# Tuning a minibinder against a Pirellulaceae protein

The target is a putative restriction endonuclease domain-containing protein from Pirellulaceae.

Target sequence: MSIDPHPFPTYTAEDYAAWKGDWELWDGVPIAMSPSPFGRHQSVVAKTVTHLTLALEASDCHATVVSELDWIVRSDTVVRPDVMLICGDPPDTHQRATPALVVEVLSPSTQANDRGFKRTLYREQGVATYLIVDPIQETVESIHMDAPGAASTVVSSMKLTVCDHCEIDIDAARFFPKRRPA

The starting minibinder has 70 residues: MTKEERIRKILKEMGFSDEQIDKIIEYLKMQNIVPAEISEEQQEYLLEMLKPFLEEYYGVDVDEFLRRLR

Folding the sequences together gives this model.
């Protein structure tokens, strides 16, 4: 943790709880979140939730998929991933335990830090699978959380084991709305 | 002129020192307000959300800043 004087205001998750609007809190720093500014971003989030939920049901998994739920990581850090796959039942309020899978769907207002702060945070917290979805390029990038360095793979399909024993199949094409014919 | 250059110019016109401007710009970069990819509408939205923090911590009159930005 840096000890240098802060160029930024710093706050706690308790402070965060009283704020109006869409925020995250990164090591005490408030991060303003634009509402989902594009229908395509929201459509990709919905497709992601649908695909993951159907994959869990097909494998009879006791797990749940949530979208845009706060994850209180620690006293000075609160994030709201676009999609989380959580082992067991959904929490009564906020997520506190590490989700099995996190998906972030790129947007202009968040794009710069999804590969920096978020990648580092999710690795440190033990997120087994982190997917970055580009709604414009229509790519799904799997970040290798247990591999050395900054390894990642753009995938067309993948098989995951989540929540110890649950195998699910992921098809990148299902993350995106169907393209209209030319 | 880049978004950063424009923001720096406005803040200088509003009377901030180069040191103050550097700190404000660093904060705005963390908020993703500076990149060329963000639309003017999203930039204004984020600045309005950040108003209490920019005013209280950096002393920036956000309404005046937005007026000059437009």
């Amino acid at each position: 943790m840096s000890i240098d004087p802060h160029p930024f205001p710093t706050y706690t998750a308790e402070d965060y709880a009283a704020w109006k609007g869409d925020w995250e809190l990164w090591d005490g720093v408030p991060i303003a979140m634009s509402p989902s500014p594009f229908g395509r971003h929201q459509s990709v989030v919905a497709k992601t939730v649908t695909h993951l939920t159907l994959a869990l049901e097909a494998s009879d998994c006791h797990a749940t998929v949530v979208s845009e739920l706060d994850w209180i990581v620690r006293s000075d850090t609160v994030v709201r991933p676009d999609v989380m796959l959580i082992c067991g039942d959904p929490p009564d309020t906020h997520q506190r335990a590490t989700p099995a899978l996190v998906v972030e769907v790129l947007s202009p207002s968040t794009q710069a830090n999804d590969r920096g702060f978020k990648r580092t945070l999710y690795r440190e917290q033990g997120v087994a699978t982190y997917l970055i979805v580009d709604p414009i390029q229509e790519t799904v990038e799997s970040i290798h959380m247990d591999a050395p360095g900054a390894a990642s793979t753009v995938v067309s399909s993948m098989k995951l084991t989540v929540c110890d024993h649950c195998e699910i199949d992921i098809d990148a094409a299902r993350f995106f709305p169907k393209r209209r014919p030319a | 002129m880049t978004k950063e250059e424009r923001i720096r110019k406005i803040l200088k016109e509003m009377g901030f020192s180069d040191e103050q401007i550097d700190k404000i710009i660093e904060y705005l970069k963390m908020q993703n307000i500076v990149p060329a990819e963000i639309s003017e509408e999203q930039q204004e939205y984020l600045l309005e959300m950040l108003k209490p923090f920019l005013e209280e911590y950096y002393g920036v009159d956000v309404d005046e800043f937005l007026r000059r930005l437009r």

The site on the target combines a proline-rich loop (Pro7, Phe8, Pro9), an aromatic patch (Tyr11, Trp19, Trp23), a strand from Val29 to Ala32, and loops bearing Ser34 and Ser109. The binder meets it mainly with helices 2 and 3.

All structures and binding outcomes here are computed, not measured. Each trial makes substitutions in the current lead, the best design so far, and is compared with it.

## Trial 1: Y45L/L46F

Y45L/L46F ranks far worse than the starting design. In binder helix 3, Tyr45 lies against target Ser34 and Pro35, and Leu46 against target Ala32 and Ser34. The variant cannot be placed reliably on the target. Losing one ring or crowding in the other could be responsible.

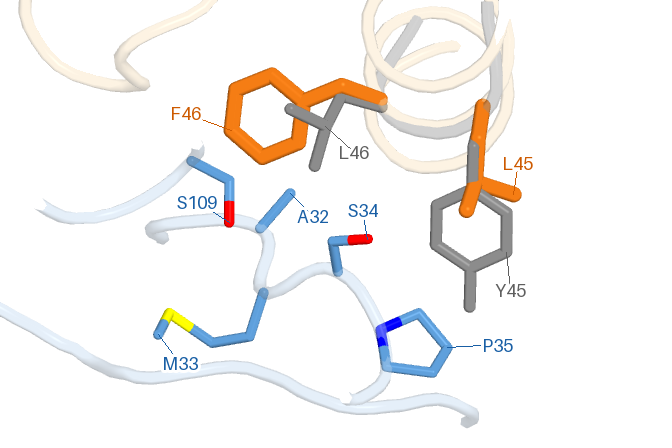
Y45L/L46F overlaid on the earlier pose, with old side chains in gray, new ones in orange, and target residues including Ala32, Ser34 and Pro35 in blue. Dashes in these pictures mark polar contacts in a single prediction; the discussion ignores those that don't recur across predictions.

## Trial 2: E26D/E37I/F53V

E26D/E37I/F53V is a poorer predicted binder. Phe53, in binder helix 3, nestles among target Tyr11, Trp19, Trp23 and Pro30, whereas valine reaches only target Pro9. Binder Asp26 keeps target Phe8 but loses Pro7, and binder loop position 37 grazes target Pro108 either way. Vacating the aromatic patch is the likeliest cost, which a new hydrogen bond from binder Gln42 to target Ser34 does not offset.

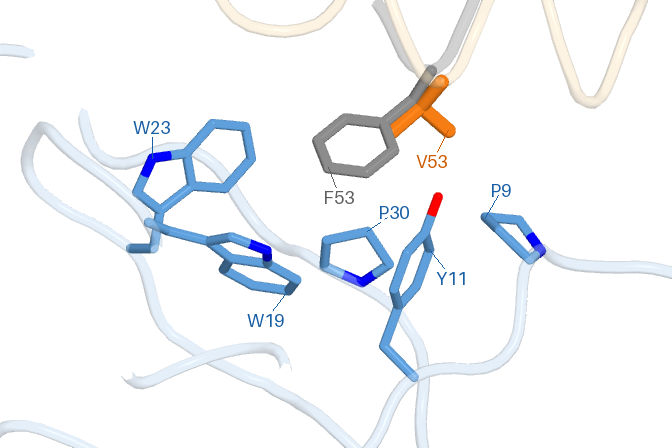
F53V with target Pro9, Tyr11, Trp19, Trp23 and Pro30.

## Trial 3: E26D/Y57F

With E26D/Y57F, predicted affinity is about the same, and the current lead stays. The shorter Asp26 in binder helix 2 again gives up target Pro7. In helix 3, the binder's ring at position 57 moves from target Phe8 and Pro9 to Pro9 and Tyr11. The result suggests that E26D is not the main liability in trial 2.

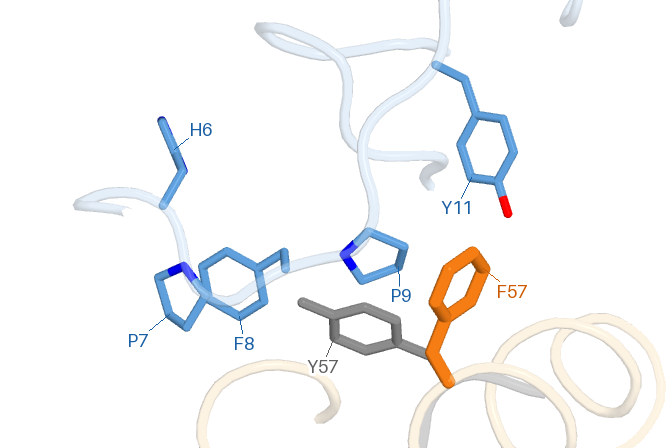
Y57F with target Phe8, Pro9 and Tyr11.

## Trial 4: Y45F

Y45F is computed to be strongly unfavorable. Binder Tyr45 rests on target Ser34 and Pro35, and removing just its hydroxyl leaves no dependable model of the complex. The tyrosine shows no hydrogen bond to the target, so the contacts do not explain so large an effect.

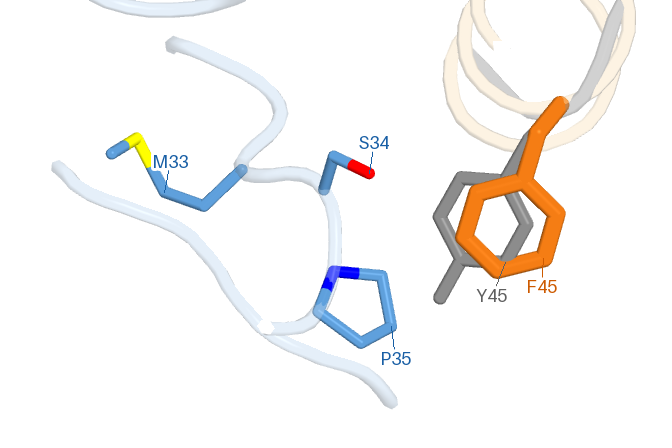
Y45F overlaid on the earlier pose, with target Met33, Ser34 and Pro35.

## Trial 5: I25V/Q42E

I25V/Q42E ranks better and becomes the current lead. Gln42 in binder helix 3 only skims the target, but glutamate settles against target Ser34 and hydrogen-bonds to both Ser34 and Ser109. A carboxylate is a good acceptor for serine hydroxyls, which plausibly explains the gain, although Q42E is not tested alone. Binder position 25 makes no lasting target contact before or after, and binder Asn32 loses its packing against target Ser109.

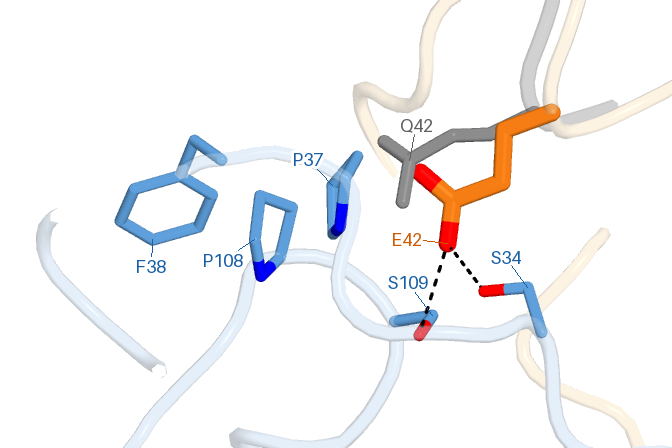
Q42E with target Ser34, Pro37, Pro108 and Ser109.

## Trial 6: E26F

The predicted effect of E26F is negative. In the current lead, binder Glu26 leans on target Phe8, and phenylalanine does the same. Pairing two aromatic rings can be favorable, but here it brings no new partner, and the contacts leave the decline unexplained.

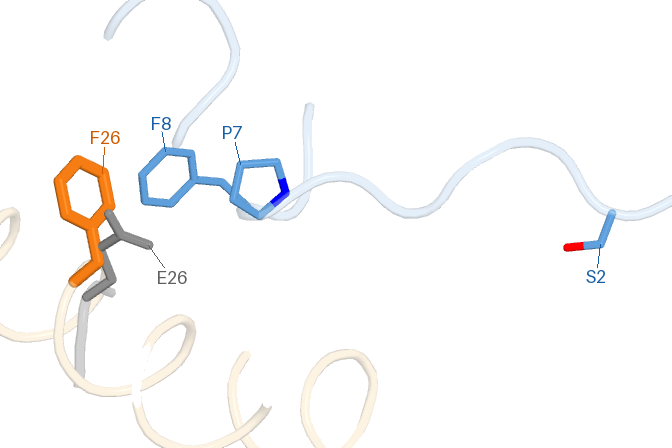
E26F with target Ser2, Pro7 and Phe8.

## Trial 7: M30R/L50W

M30R/L50W is a much poorer predicted binder. Met30 in binder helix 2 fits among target Phe8, Trp26, Val29 and Ile31, while binder Leu50 covers target Trp23 and Ala32. The variant has no convincing bound arrangement. A charge on the first nonpolar surface or a bulky indole on the second could each be disruptive.

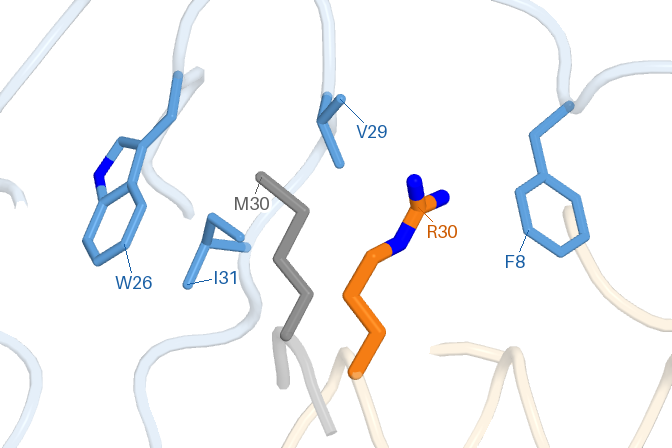
M30R with target Phe8, Trp26, Val29 and Ile31.

## Trial 8: Q31N/M49K

With Q31N/M49K, predicted affinity is higher, and both substitutions are carried forward. Lys49 in binder helix 3 keeps methionine's packing against target Trp23 and Ala32. It gives up packing on target Gly21 and Asp22 but hydrogen-bonds to the backbone of Asp22 and Met33. Lysine seems suited here because it offers a nonpolar stem and an amine for backbone carbonyls.

In helix 2, binder Asn31 retains target Ile31 and the backbone bond to Ala32, but loses the one to Pro30. Packing against target Ser109 passes from binder Ile38 to binder Asn32. Neither substitution can be credited separately.

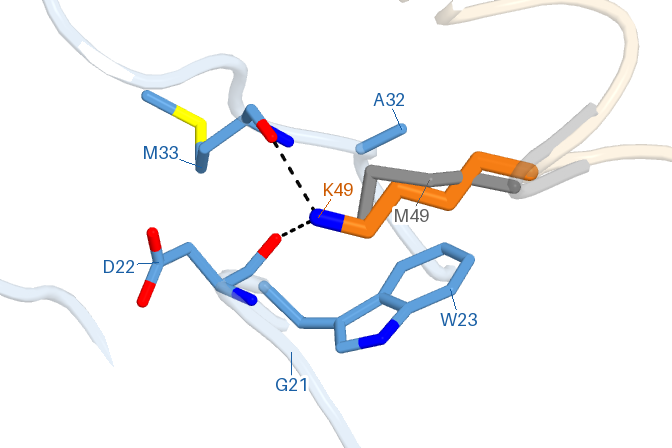
M49K with target Asp22, Trp23, Ala32 and Met33.

## Trial 9: K49M/Y57M/Y58P

K49M/Y57M/Y58P ranks far worse. Its placement is uncertain, so only the old contacts offer clues. Methionine cannot replace the hydrogen bonds of binder Lys49. In the current lead, binder Tyr57 bonds to target Asp4 and the backbone of His6 and Phe8, while binder Tyr58 bonds to the backbone of target Pro7. Both rings also cover target Pro9. Removing them probably weakens the predicted hold on this loop, and proline may distort helix 3.

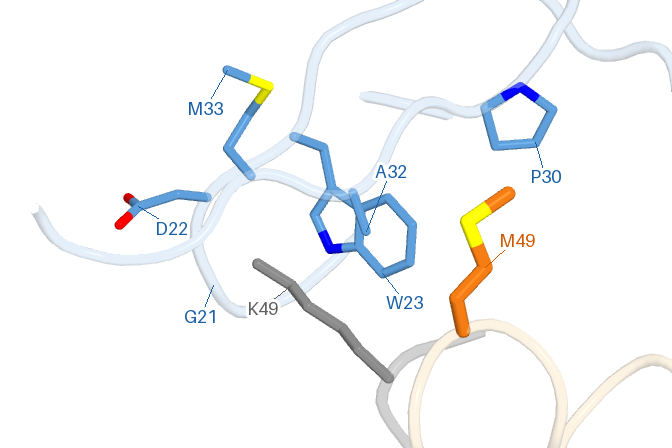
K49M overlaid on the earlier pose, with target Asp22, Trp23, Ala32 and Met33.

## Trial 10: Y27F

Y27F is computed to be favorable and joins the current lead. Tyr27 in binder helix 2 contacts target Phe8, Pro9 and Val29 and hydrogen-bonds to the backbone of Pro30. Phenylalanine keeps those neighbors and simply packs against target Pro30, whose backbone now bonds to binder Asn31. The hydroxyl may be dispensable because the asparagine takes over its polar role.

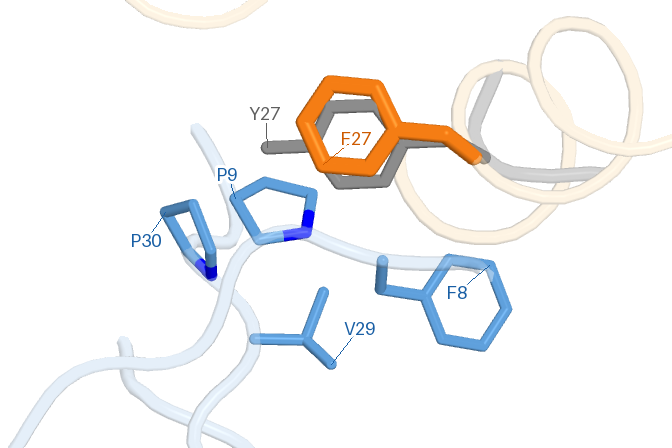
Y27F with target Phe8, Pro9, Val29 and Pro30.

## Trial 11: E37Q/E42S/L46I

E37Q/E42S/L46I has much lower predicted affinity. The binder shifts on the target, and its Ser42, apparently too short, loses glutamate's bonds to target Ser34 and Ser109. Binder Ile46 only brushes target Ala32, where leucine lies against Ala32 and Ser34. Binder position 37 remains marginal beside target Pro108, so the two helix 3 substitutions are the likelier causes.

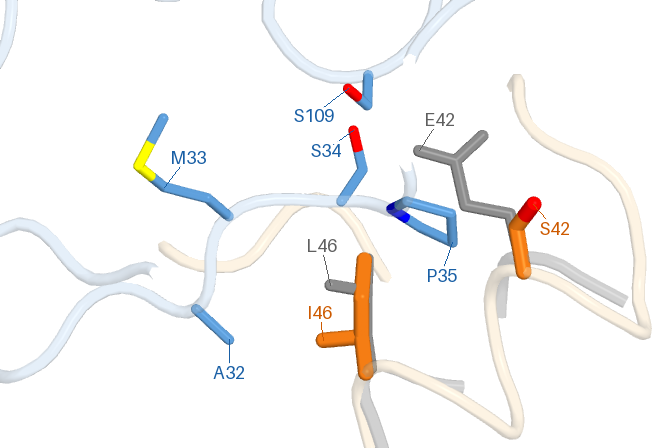
E42S/L46I with target Ala32, Ser34 and Ser109.

## Trial 12: F53I

F53I ranks worse. Binder Ile53 still reaches target Trp23 and Pro30 but loses Tyr11 and Trp19. As with valine earlier, being hydrophobic seems insufficient: spanning this patch probably takes the reach and flat face of the phenyl ring.

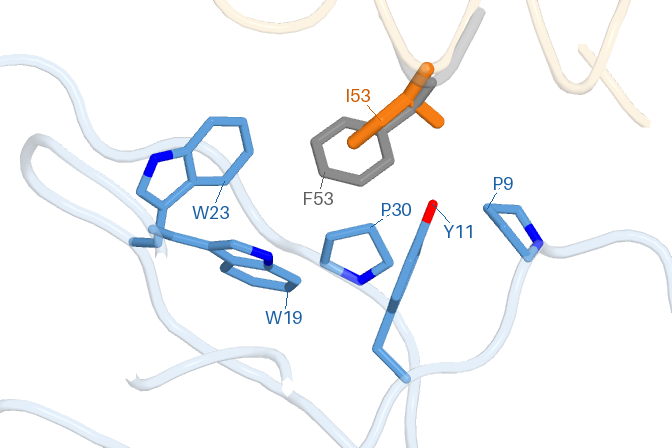
F53I with target Tyr11, Trp19, Trp23 and Pro30.

## Trial 13: Y57F

The predicted effect of Y57F alone is roughly neutral, and the current lead is retained. Binder Phe57 loses tyrosine's bonds to the backbone of target His6 and Phe8, yet stays against Phe8 and Pro9 and adds Pro7. Those bonds may be worth little, perhaps because water can replace them.

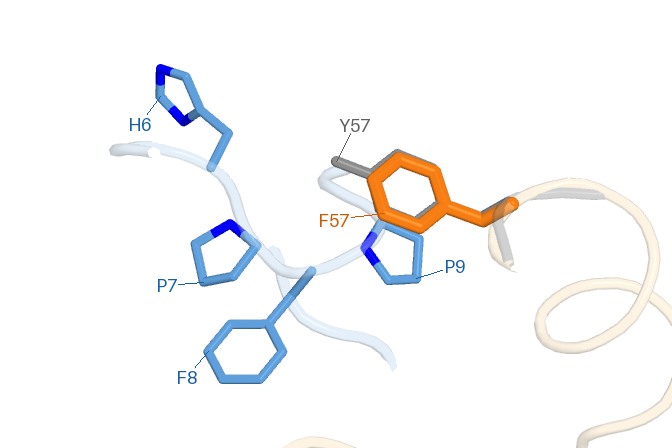
Y57F with target His6, Pro7, Phe8 and Pro9.

## Trial 14: F27Y/E42S/F53W

F27Y/E42S/F53W is a far poorer predicted binder, with no trustworthy model of the complex. It reverses the favorable Y27F, removes the binder carboxylate that bridges target Ser34 and Ser109, and enlarges the ring facing the aromatic patch. Tryptophan may be too big there, but its effect cannot be separated from the others.

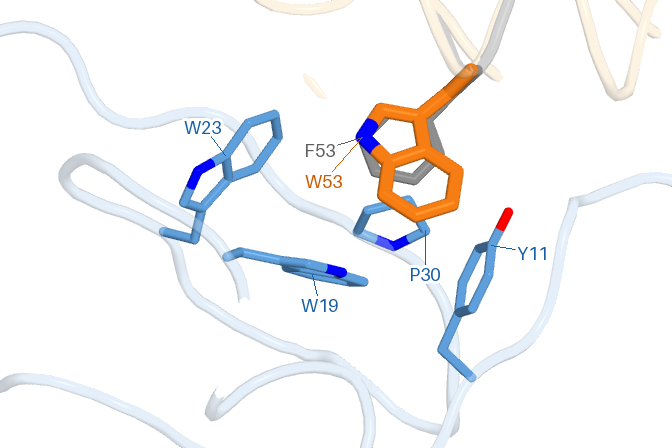
F53W overlaid on the earlier pose, with target Tyr11, Trp19, Trp23 and Pro30.

## Trial 15: E26L/L46K/Y57F

E26L/L46K/Y57F is a better predicted binder and becomes the current lead. Binder Leu26 touches target Phe8, as glutamate does. Binder Lys46 keeps target Ala32 but loses Ser34, and binder Phe57 stays on target Phe8 and Pro9 without tyrosine's hydrogen bonds. No new contact accounts for the gain. Since Y57F alone is neutral, E26L or L46K probably contributes. Leucine might, for instance, suit target Phe8 by being nonpolar without phenylalanine's bulk.

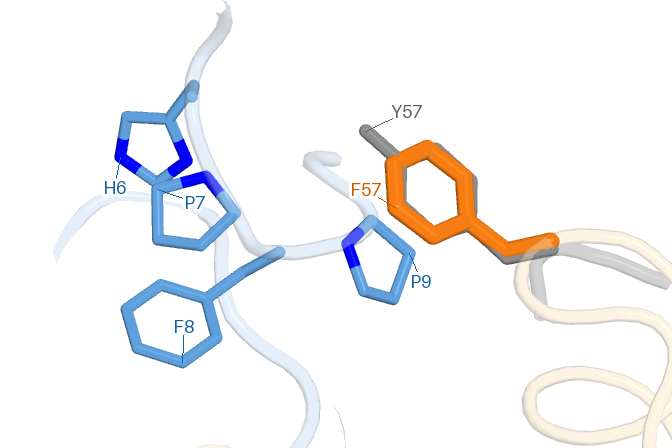
Y57F beside target His6, Pro7, Phe8 and Pro9.

## Trial 16: N31I/L50M/F53M

N31I/L50M/F53M is computed to be highly unfavorable, and no reliable placement emerges. Isoleucine cannot reproduce the bonds from binder Asn31 to the backbone of target Pro30 and Ala32. Flexible methionines also replace binder Leu50 and Phe53, which both contact target Trp23. Any of these losses could contribute.

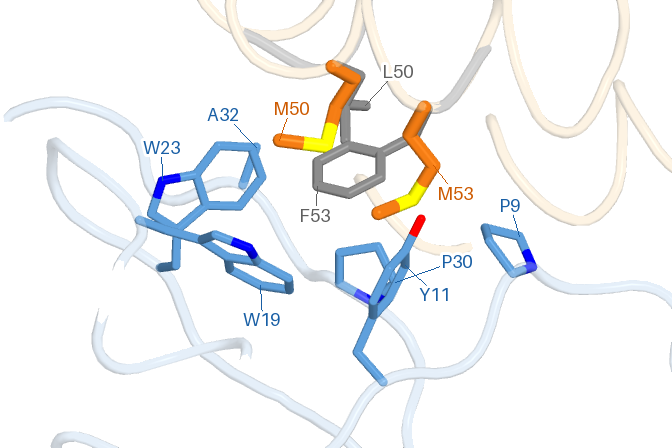
L50M/F53M overlaid on the earlier pose, with target Tyr11, Trp19, Trp23, Pro30 and Ala32.

## The resulting design: I25V/E26L/Y27F/Q31N/Q42E/L46K/M49K/Y57F

The best design is the one from trial 15. It ranks far better than the start, and its interface is modelled with confidence.

Final sequence: MTKEERIRKILKEMGFSDEQIDKIVLFLKMNNIVPAEISEEEQEYKLEKLKPFLEEFYGVDVDEFLRRLR

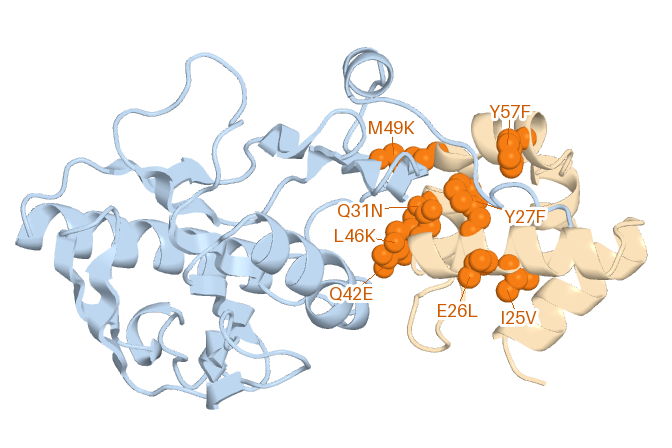
The final complex, with the target in pale blue, the binder in pale orange, and side chains that differ from the start as orange spheres.

## What this target wants from a binder

The predictions favor a nonpolar center. Binder Phe27 and Met30 cover target Phe8 and Val29, binder Leu50 meets target Trp23 and Ala32, and binder Phe53 spans the aromatic patch. Around these, they favor hydrogen-bonding side chains: Asn31 for the target strand's backbone, Glu42 for target Ser34 and Ser109, and Lys49 for the backbone of target Asp22 and Met33.

They also favor keeping binder Tyr45, hydroxyl included. Binder position 57 accepts tyrosine or phenylalanine, next to Tyr58 on the target's proline-rich loop.

On the binder, the predictions argue most directly against phenylalanine at 26 or 45 and a smaller, branched side chain at 53. Arginine at 30, isoleucine at 31, serine at 42, tryptophan at 50 or 53, and proline at 58 also look risky, though each appears only alongside other substitutions.